Mutating a nanobody against a Streptomyces polyketide cyclase

The target, a polyketide cyclase from Streptomyces: MIPVNDKPLSKRTPEEVYASHGAALMAEDLDALAANFAEDAVIITPAGVRHGKDGARQNFTQLFSDLPQAEWDMKTTLFGGEILFLEWSATSAENNATHGVDTFVIRDGLIQAQTVRYALTPKSR

The starting nanobody, numbered sequentially along the chain: QVQLQESGGGLVQPGGSLRLSCAASGFTVSTLGMSWVRQAPGEGREWVSSIFLGNGDTYYDDSVKGRFTIARDNVKNTLYLLMDSLKSDDTAVYYCTTWVVNPKTHHSRAVWGQGTQVTVSS

A model of the two together, with the target as the first chain:
Amino acid sequence: MIPVNDKPLSKRTPEEVYASHGAALMAEDLDALAANFAEDAVIITPAGVRHGKDGARQNFTQLFSDLPQAEWDMKTTLFGGEILFLEWSATSAENNATHGVDTFVIRDGLIQAQTVRYALTPKSR
Amino acid sequence: QVQLQESGGGLVQPGGSLRLSCAASGFTVSTLGMSWVRQAPGEGREWVSSIFLGNGDTYYDDSVKGRFTIARDNVKNTLYLLMDSLKSDDTAVYYCTTWVVNPKTHHSRAVWGQGTQVTVSS
């Protein structure tokens, strides 16, 4: 017998997507992170533009290399319709991140776009 | 503030079953959903399952779909993970977690329980 309580991801609200994103981020689970992105998502950082679930994996692989097992402080979390605005900092054994700023566009239960920028400061240099 | 405490872990044979519980207190309207995350010794953390508090929609990692069931008792403020057909790969510490947003300050953060050990061995 198959347990039947899964619903299509497309019915999630932006808040539900953010909660899922946060759980995946804390787990450092690249597959769970990528699952929240649309196949044609656009992801923009100061390093350039990446696309889709593979683009998300690439960006989060870099993030976890920079900030392994980070403690996240999401200083500002604001929803405006499809838009999520984040301000954040993070601490880790390798680096700290300051002045983190993300904007997400969340539609149809998936992240359609993300911009993200933060400054790295080495922890022990 | 939100506090989470897991229980129900233990030692079980392959093919066995367990029910994990996560007692939650201090909930706010900003708590959108709850999740189970697991971590095996020496490994990274792995998302297992989530339930959203509104309509109770549930989501599962493919590795546990069909074997695990997430459920919530709103009266007791308790999250459950019903685990059937357990395999050695399921051995881990299981945490319940939620992502909370403070409506006054707009801070958000993860809240974790202490974890409960599940060991599947022959």

Every structure and every effect on binding described here comes from computation, not from an experiment.

I'd call the binder mutations p.Phe52Ser and p.Ser108Gln, taken together, a predicted loser for binding the target. In the starting nanobody, Phe52 in CDR2 rests against target Glu16 and Ala19, while Ser108 in CDR3 hydrogen-bonds to target Tyr18 and Thr77 and pairs backbones with Met74. The mutant cannot be placed reliably, so its contacts are unknown and neither mutation can be singled out. The starting sequence remains the working design.

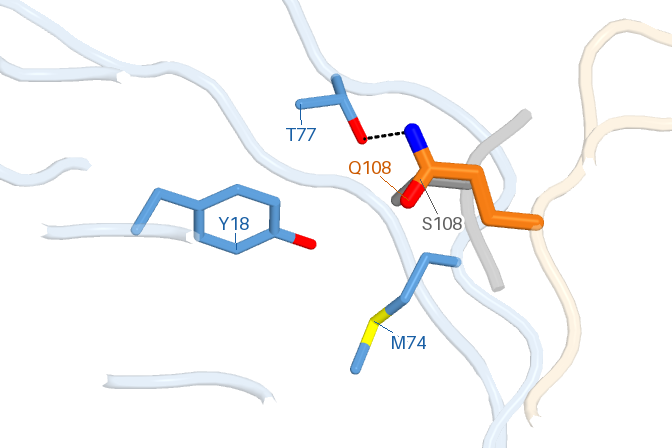
The p.Ser108Gln site, with the old side chain in gray, the new one in orange, and target Tyr18, Met74 and Thr77 in blue. Here and below, any dashes link polar atoms that lie close in one sampled model; the text follows the consensus of the predictions, so the two can differ.

Were the binder to take on p.Asp57Ser and p.Thr58His, the predicted result would be an improvement in binding. In CDR2, position 57 trades a salt bridge with target Lys7 for a hydrogen bond to target Glu16, while still lying against the lysine. His58 keeps the hydrogen bond to the backbone of target Asn5. A neutral residue may suit the neighborhood of Glu16 better than an acid does. Although binder Leu32 and Trp47 lose touch with target Glu15 and Ala32 respectively, both mutations enter the working design.

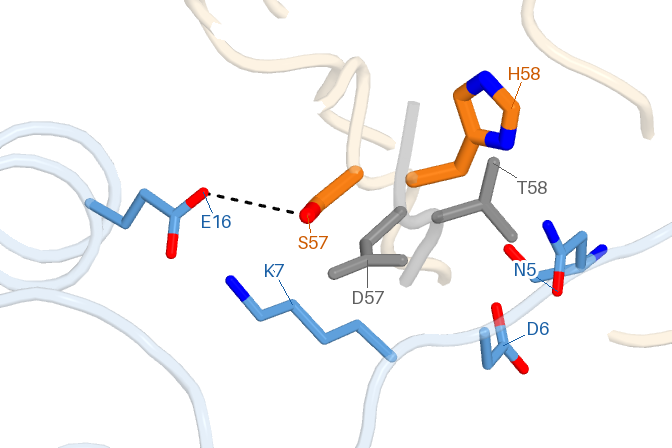
The p.Asp57Ser and p.Thr58His sites with target Asn5, Lys7 and Glu16.

Following p.Gly56Asp and p.His58Thr, the modelled complex shows impaired binding. Binder position 56 has no lasting contact either way, and position 58 loses its hydrogen bond to target Asn5. Threonine makes that bond in the starting design, so the surrounding loop may matter more than the side chain itself. Neither mutation is kept.

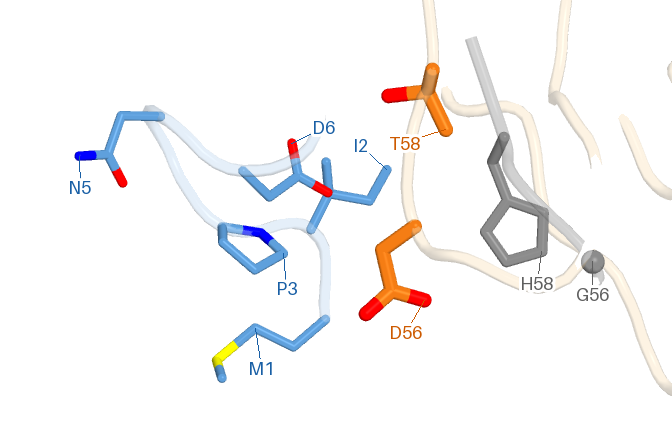
The p.Gly56Asp and p.His58Thr sites with the target's N-terminal residues, including Asn5 and Asp6.

The interaction between the target and the variant with p.Val29Phe, p.Phe52Asn and p.His58Thr is predicted to suffer. Val29 in CDR1 makes no steady contact, but binder Phe52 covers target Glu16, Ala19 and Ser20, and binder His58 bonds to target Asn5. No trustworthy arrangement emerges for the mutant. A small polar residue may cover that helix poorly, though this is not tested alone. The working design stays as it is.

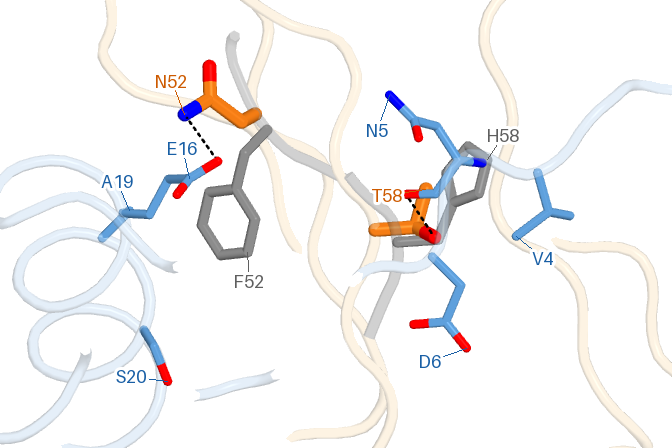
The p.Phe52Asn and p.His58Thr sites with target Asn5, Glu16, Ala19 and Ser20.

I'd call the combination of p.Phe52Met, p.His58Thr and p.Ser108Gln a big winner for predicted binding. Met52 sits on target Ala19, and Thr58 touches target Val4 while bonding to the Asn5 backbone. Gln108 retains the bonds to target Met74 and Thr77 but not the one to Tyr18.

The whole binder also shifts. Its Leu32 reaches target Tyr18, its Trp99 reaches target Trp72, and its Trp47 gains a backbone hydrogen bond to target Asp29, while its His106 lets go of target Thr77 and Leu78. The gain plausibly comes from this new seating. All three mutations are carried forward, including two already seen in losing mutants, which shows why a group's result cannot be assigned to each member.

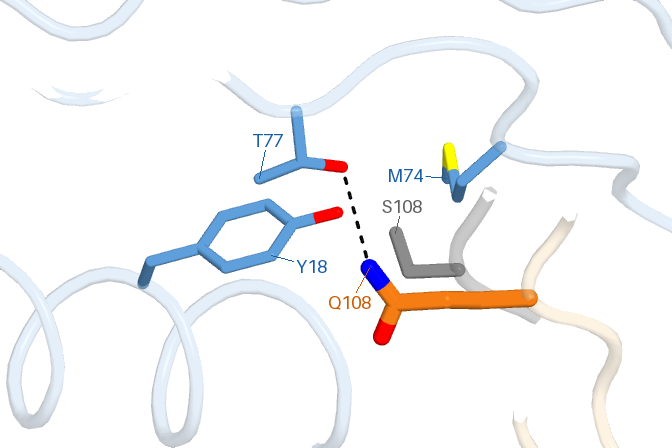
The p.Ser108Gln site with target Tyr18, Met74 and Thr77.

Were the binder to take on p.Val29Phe and p.Ser57Asn, the expected result would be better binding. In the shifted arrangement, Ser57 only grazes the target, whereas Asn57 lies against target Lys7 and hydrogen-bonds to Glu16, probably helped by its longer reach. Framework Lys65 also gains a salt bridge to target Asp6. Phe29 stays off the interface, though an indirect contribution is possible. Both mutations join the working design.

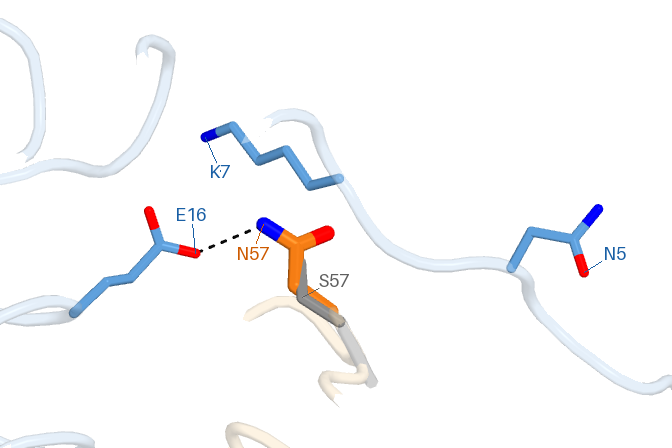
The p.Ser57Asn site with target Asn5, Lys7 and Glu16.

Following p.Thr31Ser, p.Ser50Ile and p.Gly54Lys, the complex shows improved binding in the prediction. Ser50 in CDR2 hardly reaches target Ala23, while Ile50 settles against Ala19. Alanines leave a flat, nonpolar patch on a helix, which a larger hydrophobic side chain may cover better. Binder Trp47 and Tyr59 gain packing with target Ala23 and Glu16 respectively, and the salt bridge from binder Lys65 disappears. Positions 31 and 54 have no persistent contact before or after. All three mutations are kept.

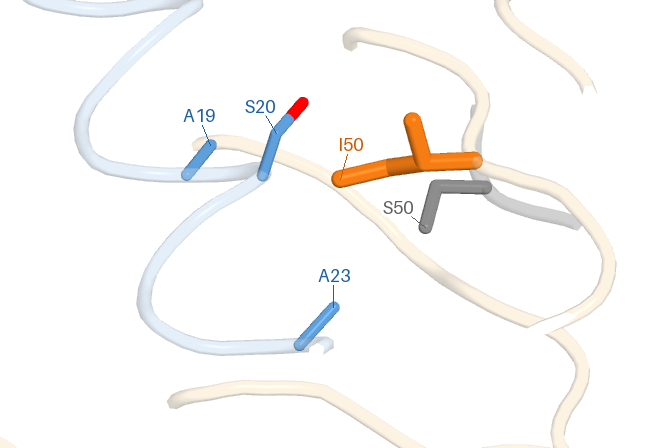
The p.Ser50Ile site with target Ala19, Ser20 and Ala23.

The interaction between the target and the variant with p.Asn55Ile, p.Tyr59Val and p.Gln108Asn is predicted to suffer badly. Binder Asn55 and Tyr59 both hydrogen-bond to target Glu16, and the tyrosine also lies across Lys7, Leu9 and Arg12. Isoleucine and valine side chains cannot make those bonds, and a shorter amide at 108 might not meet target Thr77 in the same way. These are inferences, since the mutant has no dependable placement. It is dropped.

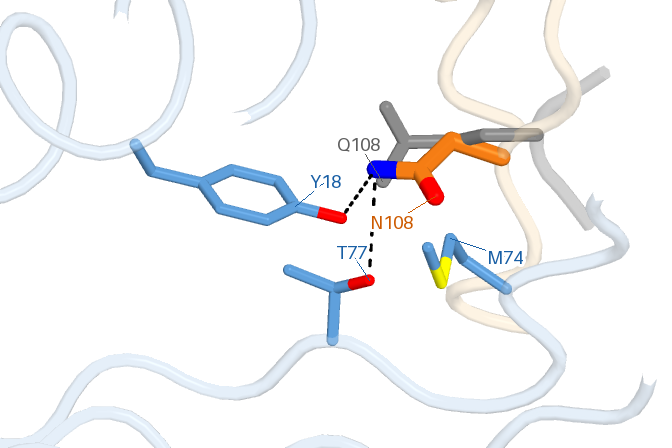
The p.Gln108Asn site with target Tyr18, Met74 and Thr77.

I'd call p.Leu32Glu with p.Ile50Val and p.Tyr59Phe a loser for computed binding. Position 32 in CDR1 leaves target Tyr18 and Ala19 for Glu15, and the shorter Val50 only brushes Ala19 and Ser20. Phe59 keeps much of the ring packing but loses target Lys7 and, lacking a hydroxyl, the hydrogen bond to Glu16. Binder Trp99 also loses its bond to the backbone of target Gly22. Any of these losses could contribute, and the working design is unchanged.

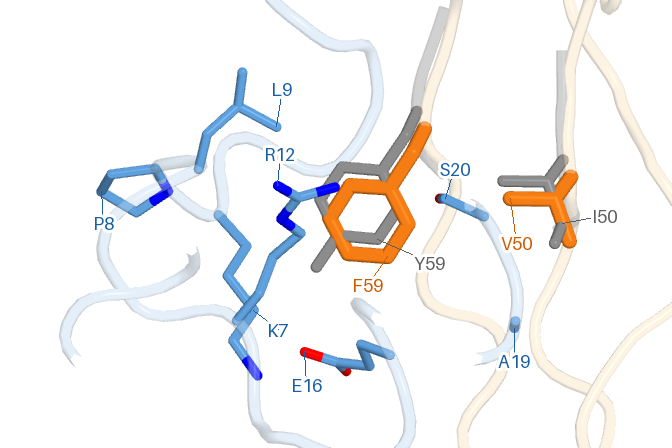
The p.Tyr59Phe and p.Ile50Val sites with target Lys7, Leu9, Arg12, Glu16 and Ala19.

Were the binder to take on p.Trp99Phe, p.His107Val and p.Gln108Val, the result would be a large predicted loss of binding. Phe99 still covers target Gly22 and Met26, but it misses Trp72 and Met74 and has no ring NH to offer the Gly22 backbone. Val107 gives up the hydrogen bond to target Asp73 and the contact with Lys75. Val108 keeps the backbone pairing with target Met74 but loses the bond to Thr77. That pairing alone seems too little to anchor CDR3, and none of these mutations is kept.

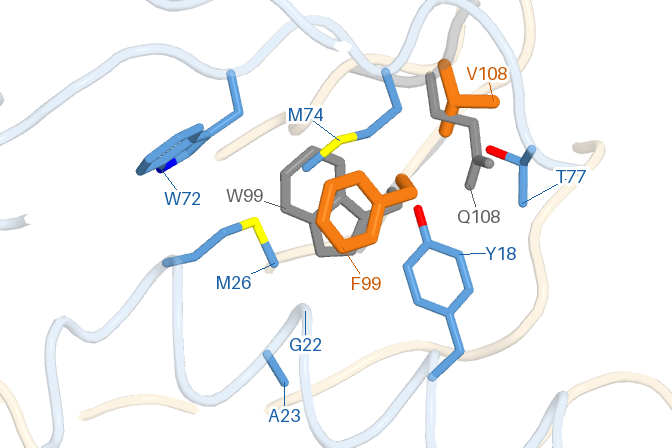
The p.Trp99Phe and p.Gln108Val sites with target Gly22, Met26, Trp72, Met74 and Thr77.

Following p.Asn55Asp, p.Gln108Tyr and p.Ala110Ile, the modelled complex shows severely impaired binding. With no credible structure for the mutant, I can only reason from the old contacts. Asp55 would put a negative charge beside target Glu16, and the bulkier residues might crowd the places where binder Gln108 meets target Met74 and Thr77 and binder Ala110 meets target Met26. The mutant is set aside.

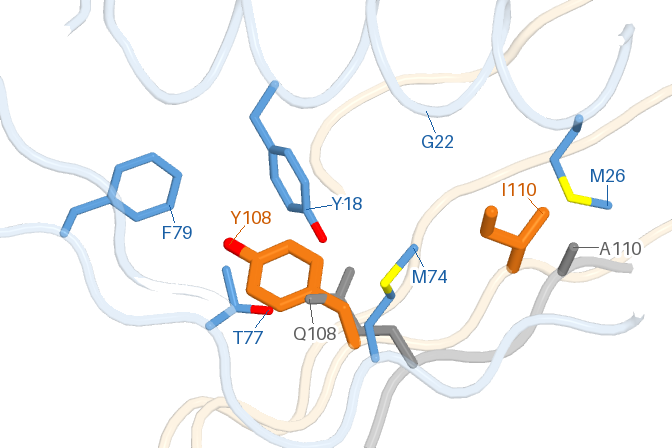
The p.Gln108Tyr and p.Ala110Ile sites with target Tyr18, Met26, Met74 and Thr77.

The interaction between the target and the variant with p.Trp99Leu and p.Gln108Met is expected to suffer heavily. Leu99 holds on to target Met26 alone, losing Gly22, Trp72 and Met74, and binder Thr97 slips off Met26. Met108 keeps the backbone pairing and nestles among target Tyr18, Met74 and Thr77, but the hydrogen bond to Thr77 is gone. The added packing apparently cannot make up for what is removed, so the working design stands.

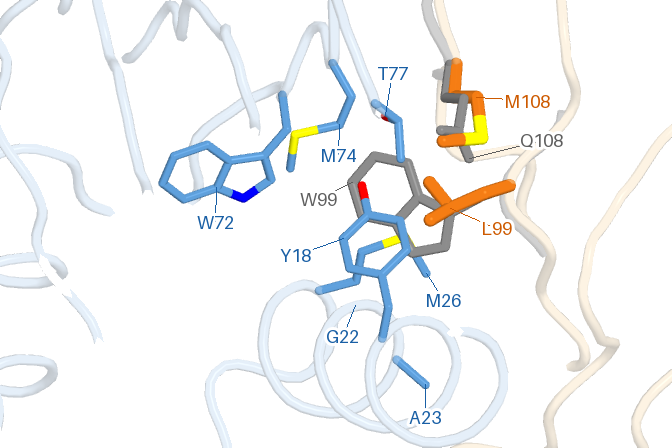
The p.Trp99Leu and p.Gln108Met sites with target Tyr18, Gly22, Met26, Trp72, Met74 and Thr77.

I'd call p.Leu32Tyr with p.Thr98Asn and p.His106Leu a heavy loser for predicted binding. Tyr32 keeps target Tyr18 and Ala19 and even adds Phe79. In CDR3, position 98 loses only a faint contact with target Met26, and position 106 similarly faint ones with Met74 and Lys75. The contacts do not explain a drop this large. The mutations are discarded.

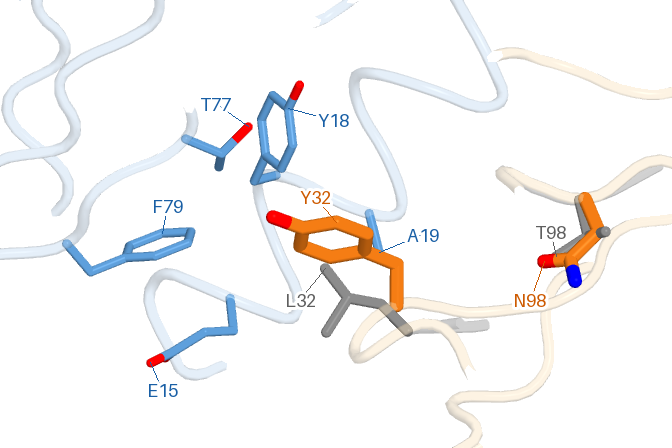
The p.Leu32Tyr and p.Thr98Asn sites with target Tyr18, Ala19 and Phe79.

Were the binder to take on p.Met52Leu and p.Ala110Val, the computed result would be a steep loss of binding. In the working design, Met52 lies against target Glu16 and Ala19, and Ala110 against target Met26. The mutant cannot be positioned with any certainty. Both replacements stay hydrophobic but introduce branching, so I suspect that at least one of these sites is sensitive to shape. Neither is adopted.

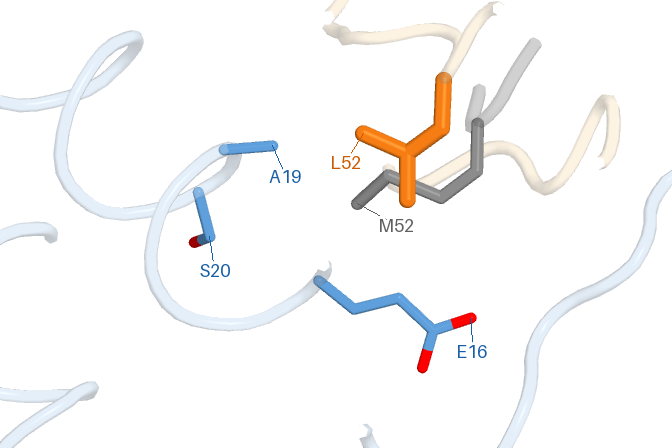
The p.Met52Leu site with target Glu16, Ala19 and Ser20.

Following p.Met52Asp, p.His106Asn and p.Gln108Ser, the complex shows greatly impaired binding in the prediction. No reliable structure is available here either. Asp52 would replace hydrophobic cover with an acid next to target Glu16, which makes it a reasonable suspect. Binder His106 has little contact to lose, and serine at 108 bonds to target Met74 and Thr77 in the starting design, though it may fit differently after the shift. Nothing is carried forward.

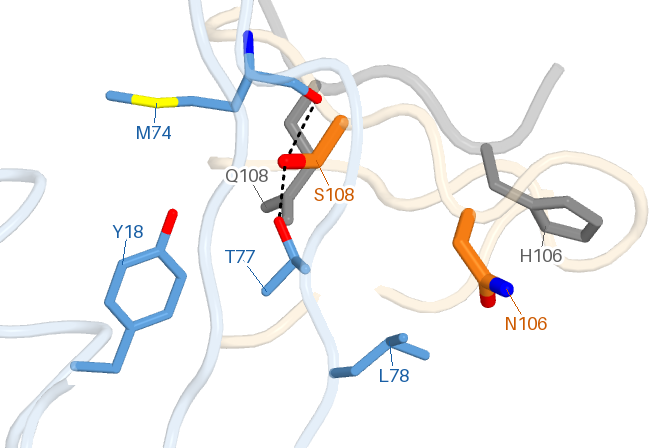
The p.Gln108Ser and p.His106Asn sites with target Tyr18, Met74, Thr77 and Leu78.

The interaction between the target and the variant with p.Leu32Ile, p.Tyr59Arg and p.Arg109Ala is predicted to suffer. Ile32 keeps target Ala19 but loses Tyr18. Arg59 retains only the packing with target Leu9 and brings a positive charge close to Arg12, while Ala109 gives up a salt bridge to target Asp73 and merely skims Trp72. Binder Asp61 also ends up near target Asp29. Lost packing and poorer charge matching probably both contribute, and the mutant is not kept.

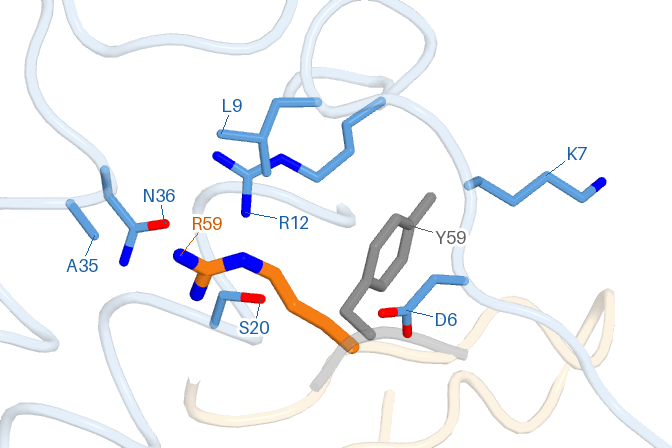
The p.Tyr59Arg site with target Lys7, Leu9 and Arg12.

The best design overall carries p.Val29Phe, p.Thr31Ser, p.Ser50Ile, p.Phe52Met, p.Gly54Lys, p.Asp57Asn and p.Ser108Gln relative to the start. It is predicted to bind far better than the starting nanobody, with a confidently modelled interface.

Its sequence: QVQLQESGGGLVQPGGSLRLSCAASGFTFSSLGMSWVRQAPGEGREWVSIIMLKNGNTYYDDSVKGRFTIARDNVKNTLYLLMDSLKSDDTAVYYCTTWVVNPKTHHQRAVWGQGTQVTVSS

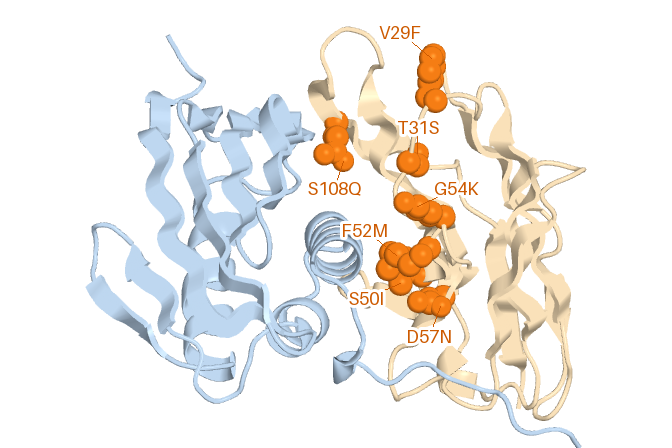
The whole final complex, with the target in pale blue, the binder in pale orange and the side chains that differ from the start as orange spheres.

For this target, the predictions favor hydrophobic cover along the helix from Tyr18 to Ala27. Binder Leu32, Ile50 and Met52 gather around target Ala19, while binder Val37, Arg45, Trp47, Thr97, Ala110 and Trp112 cover the region of target Ala23, Met26 and Ala27. Tryptophan is favored at binder position 99, where it spans target Gly22, Met26, Trp72 and Met74 and also donates a hydrogen bond.

On either side, the predictions favor polar partners. Binder Asn55, Asn57 and Tyr59 offer neutral hydrogen-bond donors to target Glu16. Binder His107 and Arg109 engage target Asp73, and binder Gln108 bonds to the backbone of target Met74 and to Thr77.

They disfavor designs that shrink binder positions 50, 59 or 99, put acids at 32, 52 or 55, add bulk at 110, place a positive charge beside target Arg12, or strip away those hydrogen bonds. Because every mutant combines several mutations, each of these single-position preferences remains an inference.